The target is a BON domain-containing protein from an uncultured Caudovirales phage.

Target sequence: MLAKRYALINADGVVVNCIVGALTPQQEQMILAAENSINGATQILGVEADTAMWIGGSYTDGAFIAPPAPEPLPEPLPEVITEPEI

Starting minibinder: SNYNPRAWLVEIFEDDDLKKEFGGDYWFIRIRPLRESPNEPIPADATATIVVKSEEQAIEAVRKMAEAGNMDVTFRREGDDIVAILRKR

This is the structural model for those sequences.
Amino acid sequence: MLAKRYALINADGVVVNCIVGALTPQQEQMILAAENSINGATQILGVEADTAMWIGGSYTDGAFIAPPAPEPLPEPLPEVITEPEI
Amino acid sequence: SNYNPRAWLVEIFEDDDLKKEFGGDYWFIRIRPLRESPNEPIPADATATIVVKSEEQAIEAVRKMAEAGNMDVTFRREGDDIVAILRKR
């Protein structure tokens, strides 16, 4: 599997963005700096392509945790996780 | 791969399939390395797509990336899209 995913995580452990694809280490640093300026990201973490993660969720102790109760209206950075399907 | 190019091609765009995938009216930044020699293959895993809220946020993100990498950036509008080249000084 060549595709990767990356989580951008802020100081509170919240996943503020995700990236699909692969990055060189130089790209990782450049993107982290940009995301820090825009949304406060302090960490960029590469994971396997099939790793579940959620914008608005958390990253704690090496695991991604889905966000709690849904926000009814979208925020500027969207939550990737929609309401549970029927 | 140990691919470390001195230049990056960056596209800023909208895409209906990606908007569906991410569940919102987002803009996207696609980044890939520029080839340093005619025969050098670009690794399939060297391309990434970044989600942003707007065209303005995308442009700001690309400028911040260039600053972080000590790179020069040039932007040009290509139809409805913006293309940027980031190149090491």
């Amino acid at each position: 599997m060549l595709a990767k995913r990356y989580a951008l995580i802020n100081a509170d452990g919240v996943v503020v963005n995700c990236i699909v694809g692969a990055l060189t280490p130089q790209q990782e640093q450049m993107i982290l700096a940009a995301e820090n300026s825009i949304n406060g990201a302090t960490q960029i973490l590469g994971v396997e392509a099939d790793t579940a993660m959620w914008i608005g969720g958390s990253y704690t102790d090496g695991a991604f945790i889905a966000p709690p109760a849904p926000e009814p209206l979208p925020e500027p950075l969207p939550e990737v996780i929609t309401e549970p399907e029927i | 791969s140990n691919y470390n190019p001195r230049a990056w091609l960056v596209e800023i765009f909208e895409d209906d399939d990606l908007k569906k995938e991410f569940g919102g009216d987002y803009w996207f930044i696609r980044i890939r390395p520029l080839r340093e020699s005619p025969n050098e293959p670009i690794p399939a895993d060297a391309t990434a797509t970044i989600v942003v809220k707007s065209e303005e946020q995308a442009i700001e993100a690309v400028r911040k990336m260039a600053e972080a990498g000590n790179m020069d950036v040039t932007f040009r509008r290509e139809g409805d899209d913006i293309v940027a080249i980031l190149r090491k000084r």

Every structure here is predicted, and every outcome reflects a model's rating of the interface, not a measurement.

What happens if we trim one methyl group with I50->V? In the binder's third strand, I50 rests against target I19 and I31. The variant scores about level with the starting design, which remains the current lead. V50 keeps target I19 and loses I31, while binder W8 gains target M30, so the extra methyl seems dispensable.

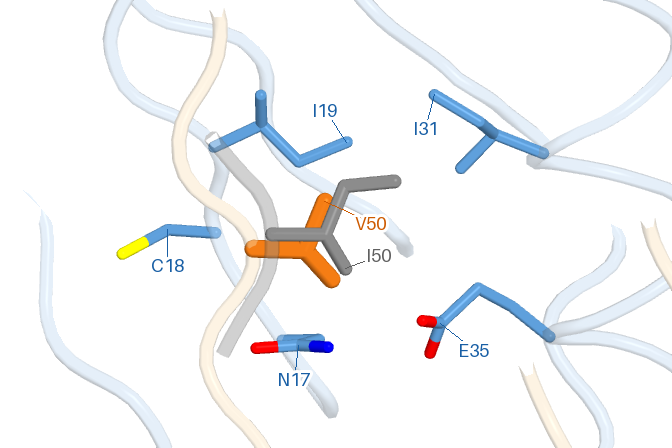
I50->V near target N17, C18, I19, I31 and E35, with the old side chain gray, the new one orange and target residues blue. The close-ups each come from a single predicted structure, whose polar contacts are dashed; only those that persist from model to model count as bonds in the text.

Does ring size matter in the binder's first strand? W8->F replaces a tryptophan that lies against target Q27. By the model, binding is about as likely as before, and the mutation is set aside. F8 touches target Q26, Q27 and M30, a reminder that more neighbors need not mean a better design.

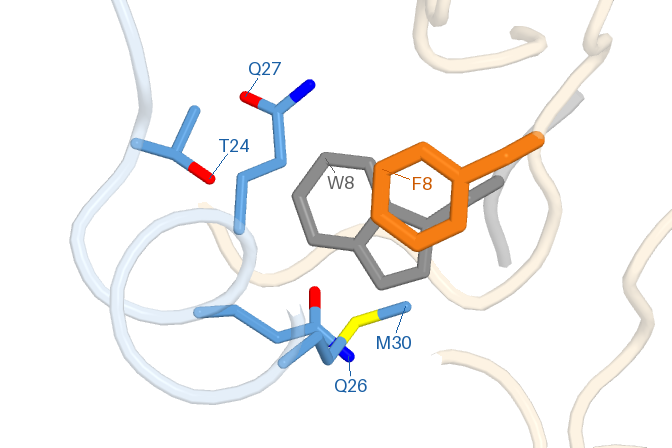
W8->F beside target T24, Q26, Q27 and M30.

What about adding a negative charge with T49->D? This third-strand residue forms a backbone-to-backbone hydrogen bond with target V20. The variant scores above the starting design and becomes the current lead. D49 makes the same bond, so the contacts do not explain the gain.

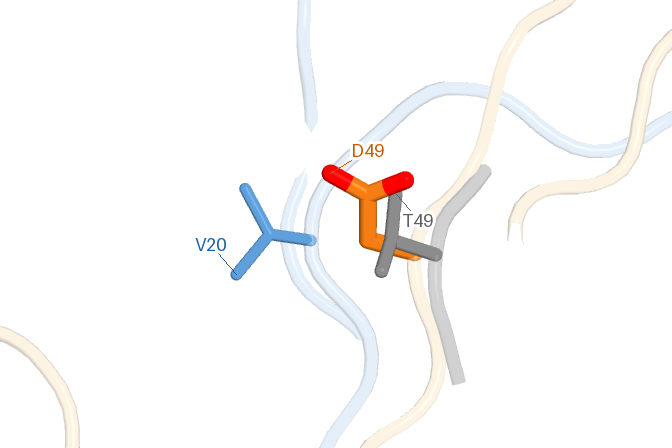
T49->D next to target V20.

How does F22->V fare in the binder's first helix, where the phenylalanine leans on target C18? It is far less likely to bind, by the model, and F22 stays. The variant cannot be placed on the target with any confidence. Valine is hydrophobic too, but probably too short to cover the patch that the ring reaches.

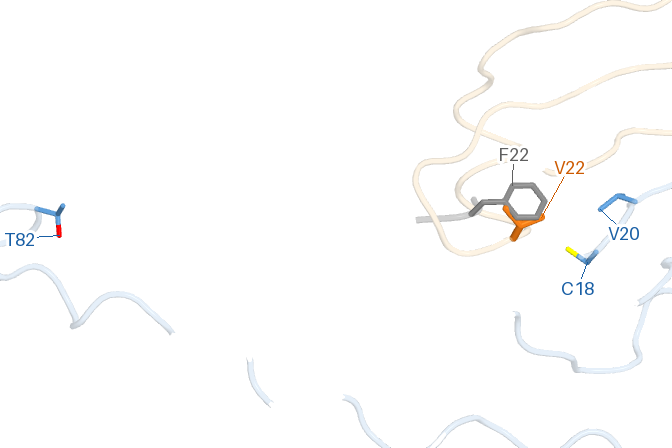
F22->V with target C18, V20 and T82.

Suppose we change two loop residues with Y26->M/D45->Y: what follows? Binder Y26 has no consistent partner, and D45 only grazes target M1 and A22. The pair scores below the current lead and is dropped. Y45 now rests on target M1 and bonds to A22 backbone to backbone, while M26 stays unengaged. Binder A46 gains a hydrogen bond to target Q27, but binder M65 loses target I31. That hydrophobic loss may matter, though neither mutation can be singled out.

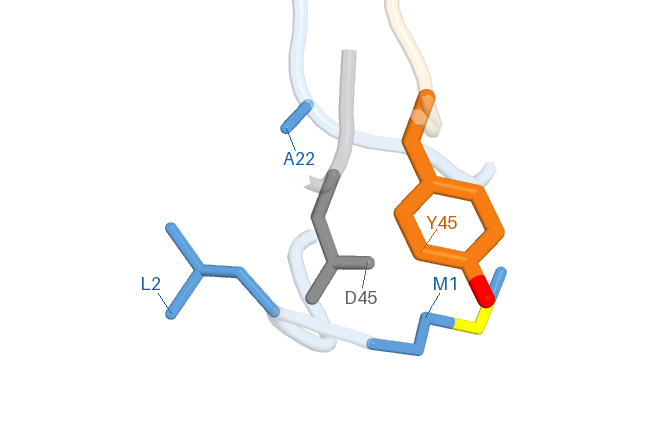
D45->Y near target M1, L2 and A22.

What do you expect from P5->A/W8->F? Binder P5, in a loop, brushes target Q26, and W8 currently contacts target Q27 and M30. This variant scores far above the current lead and takes its place. The A5 backbone hydrogen-bonds to target Q26, and F8 spans Q26, Q27 and M30. Binder N4, P43 and A46 engage target Q26, T24 and Q27 respectively, while binder M71 leaves M30. Replacing proline frees a backbone NH and loosens the loop, a plausible reason given that W8->F alone changed little. Still, P5->A is never tested alone, so the credit belongs to the pair.

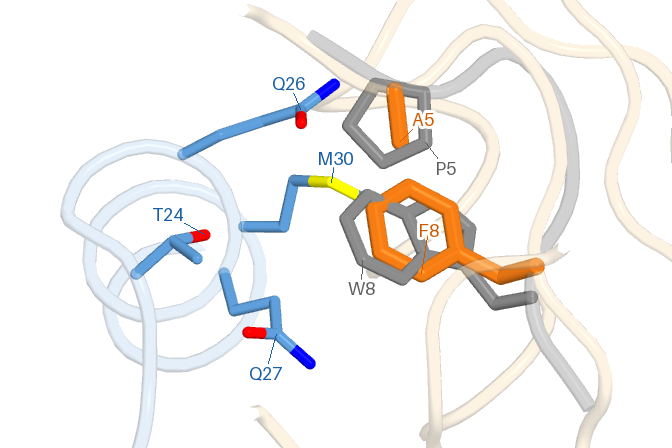
P5->A/W8->F alongside target T24, Q26, Q27 and M30.

How does the third strand respond to more bulk, as in A48->I? The alanine sits against target G21 and L23. The model finds this variant far less likely to bind, so A48 remains. I48 reaches target I19, L23 and I31, but the preceding binder loop loses its hydrogen bonds from A46 to target Q27 and from T47 to target A22. The larger side chain probably wedges that loop away.

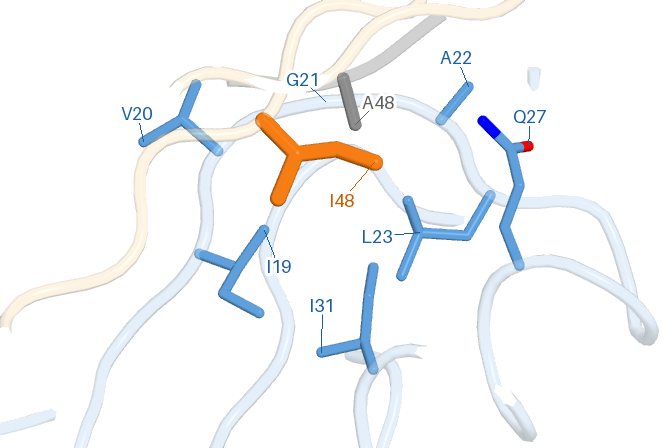
A48->I among target I19, V20, G21, A22, L23, Q27 and I31.

And what of A46->V, in that loop, where the alanine's backbone bonds to target Q27? The result is essentially a tie, and the current lead stands. V46 trades the hydrogen bond for packing against target M1, L23 and T24, perhaps an even exchange.

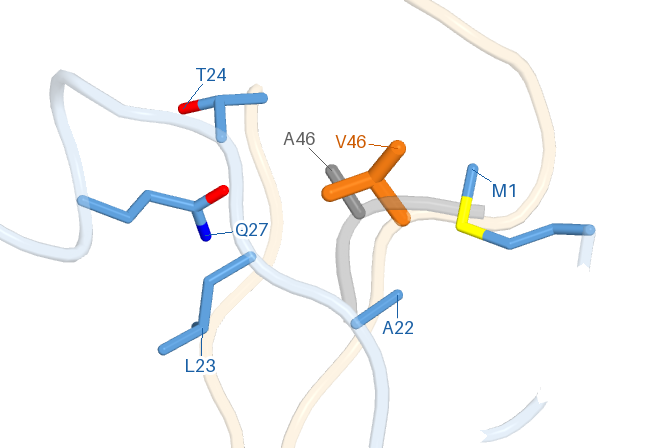
A46->V with target M1, A22, L23, T24 and Q27.

Does polarity matter at the binder's own I31, a second-strand residue that just skims target Q27? I31->T scores about the same as the current lead and is not kept. The threonine skims Q27 too; elsewhere, binder M71 regains target M30 and binder A46 loses its bond to Q27. This position seems peripheral.

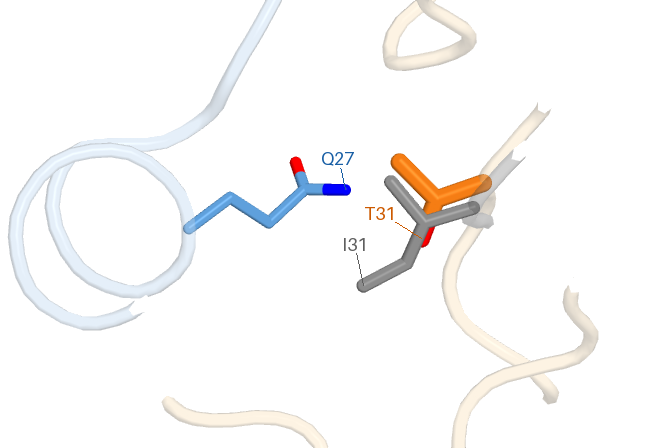
Binder I31->T near target Q27.

What would a polar amide do in the first helix? F22->N replaces a ring that now covers target C18 and V20. The variant is less likely to bind, by the model, and is discarded. N22 finds no lasting partner, and the binder's third strand loses contacts with target I19, V20 and G21, while its second helix gains some with A34 and I38. The ring may help hold that strand in position.

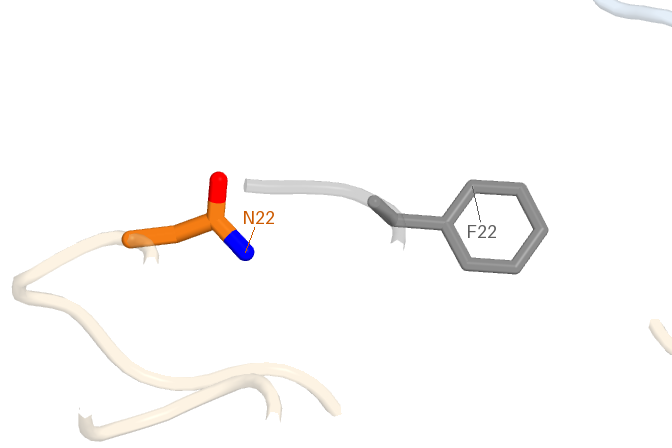
F22->N, with the old binder laid onto the new pose and no target residue close enough to draw.

Where would you place A68->L/L86->Q? Binder A68, in the second helix, lightly touches target M30 and A33, and L86, in the fifth strand, grazes M30. The pair lands far below the current lead and goes no further. L68 presses on target A33 and Q86 still grazes M30. Despite new contacts with target R5 and C18, hydrogen bonds to target Q27 and S37 disappear. Leucine might crowd the helix, or glutamine might unsettle the binder's core; this variant cannot tell us which.

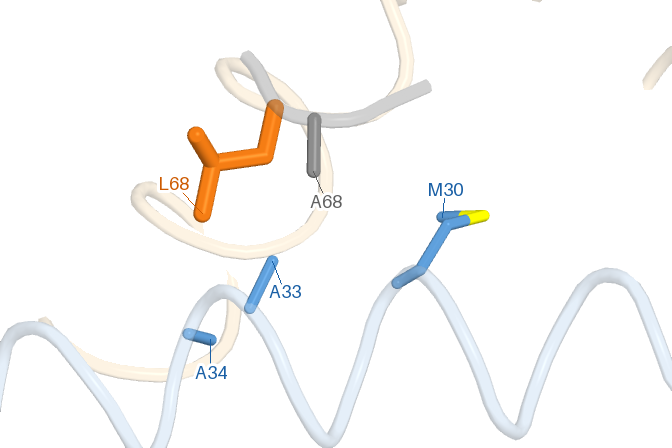
A68->L facing target M30, A33 and A34.

What happens when residues that bond through their backbones receive rings, as in A5->H/D49->F? Binder A5 bonds to target Q26, and D49 to target V20. This variant scores below the current lead, so neither mutation is kept. Both bonds survive, and binder E21 gains a salt bridge with target R5, but binder P43 and A48 lose target T24 and G21 respectively. The added bulk may shift the fit, though the contacts give no clear cause.

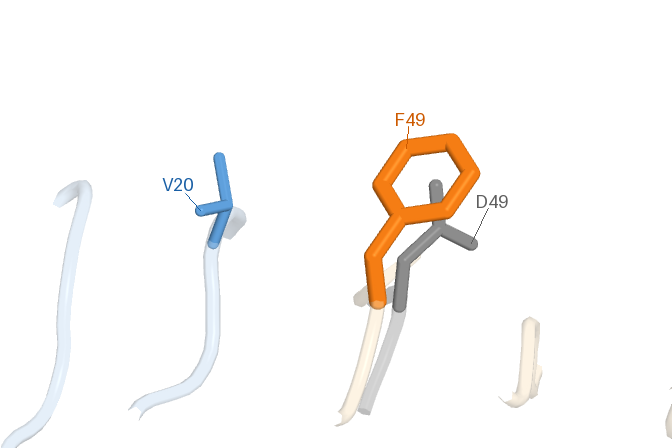
D49->F next to target V20.

How about two isoleucines, R32->I/A48->I? Binder R32, in the second strand, only just reaches target Q27, while A48 nestles against target G21 and L23. Binding is far less likely, by the model, and the current lead holds. I32 has no stable contact, I48 again meets target I19, L23 and I31, and binder T47 again loses its bond to target A22. Since A48->I did similar harm alone, it is probably enough to explain this result.

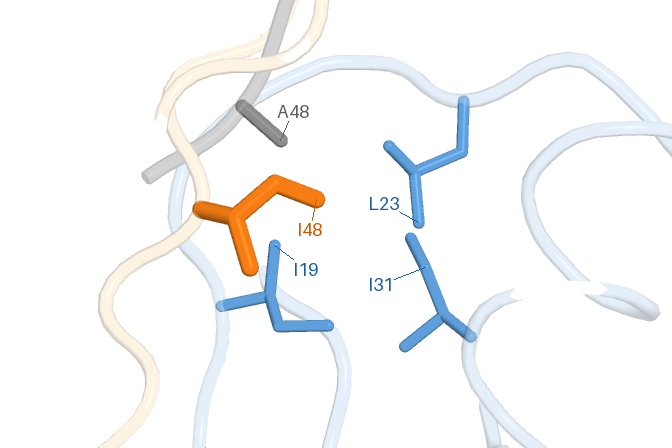
A48->I with target I19, L23 and I31, the old binder laid onto the new pose.

Can A44->P make a difference at a binder loop position with no regular target contact? The variant scores above the current lead and replaces it. P44 only brushes target T24, which binder P43 gives up, but binder A46 settles onto target L23 and the A68 backbone bonds to target Q29. Proline restricts backbone motion, so it may hold this loop in a suitable shape.

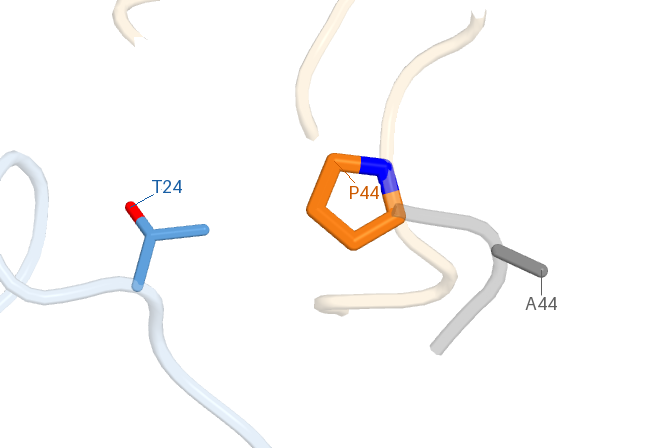
A44->P close to target T24.

What if one side chain shrinks while another grows, in F8->L/A61->V? Binder F8 covers target Q26, Q27 and M30, and A61, in the second helix, scarcely reaches target A34 and I38. The model sees little difference, and the current lead is unchanged. L8 retains only M30, while V61 and binder E60 meet target I38. Gains along the helix may offset losses around target Q26.

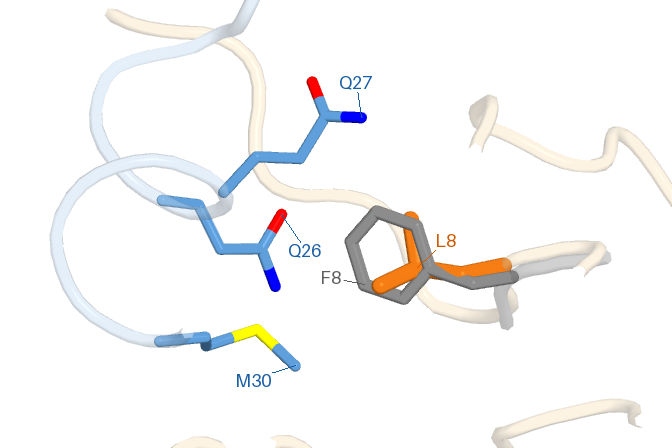
F8->L beside target Q26, Q27 and M30.

How does a hydroxyl fare where binder I50 meets the hydrophobic I19 and I31 of the target? I50->T scores on a par with the current lead and is not adopted. T50 keeps I19, loses I31, and hydrogen-bonds to target N17 and the backbone of C18. Those bonds plausibly make up for the lost packing.

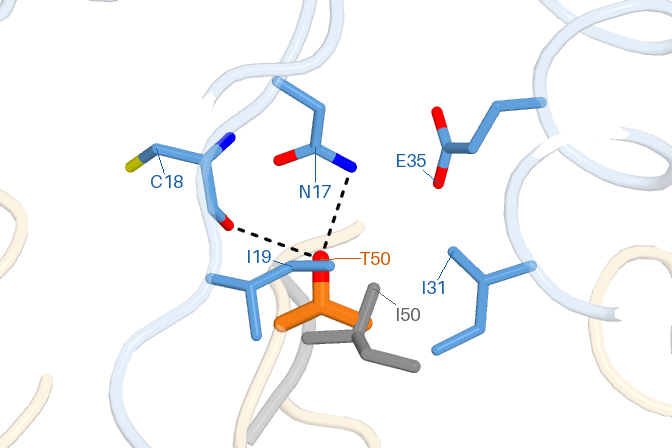
I50->T among target N17, C18, I19, I31 and E35.

What comes of enlarging a residue in each helix with F22->W/A61->L? Binder F22 lies over target C18 and V20, and A61 is only faintly in touch with target A34 and I38. This variant is more likely to bind, by the model, and becomes the current lead. W22 keeps both partners, and L61 packs against target A34, E35 and I38. Binder V51, E60 and M65 gain target I55, I38 and A34 respectively, although hydrogen bonds to target Q29 and S37 go. Fuller hydrophobic packing is the likely reason, with each mutation's share unknown.

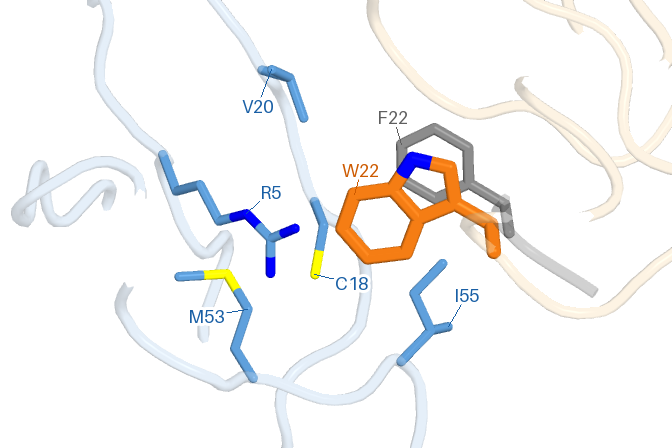
F22->W surrounded by target R5, C18, V20, M53 and I55.

That variant is the best overall. It carries P5->A/W8->F/F22->W/A44->P/T49->D/A61->L, scores far above the starting design, and has a confidently predicted interface.

Final minibinder: SNYNARAFLVEIFEDDDLKKEWGGDYWFIRIRPLRESPNEPIPPDATADIVVKSEEQAIELVRKMAEAGNMDVTFRREGDDIVAILRKR

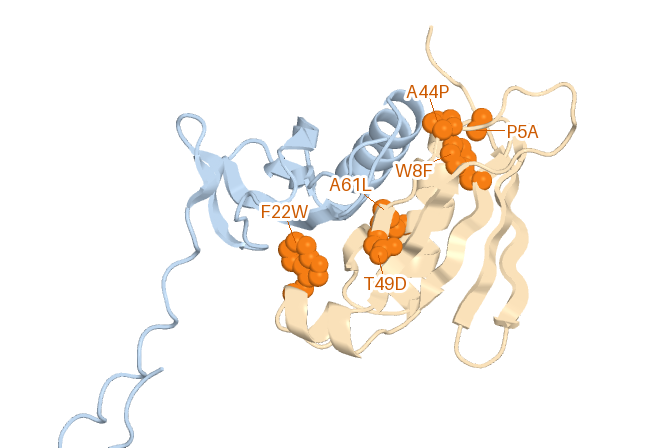
The final complex, with the target pale blue, the binder pale orange and side chains that differ from the start as orange spheres.

So what does this target want? The predictions favor a binder whose T47, D49 and V51 pair backbone to backbone with target A22, V20 and C18. Along that stretch they prefer a small alanine at 48 and aspartate over threonine at 49, while 50 accepts isoleucine, valine or threonine. They also favor a large aromatic at binder position 22 over target C18 and V20, next to the salt bridge from binder E21 to target R5.

Against the target's helix, the favored design sets F8 on Q26, Q27 and M30, and the hydrophobic L61 and M65 along the face from M30 to I38. In the binder's loops, the predictions favor proline at 44 and, together with F8, alanine in place of proline at 5. They argue against a small or polar residue at 22, added bulk at 48, and the pairs Y26->M/D45->Y, A68->L/L86->Q and A5->H/D49->F.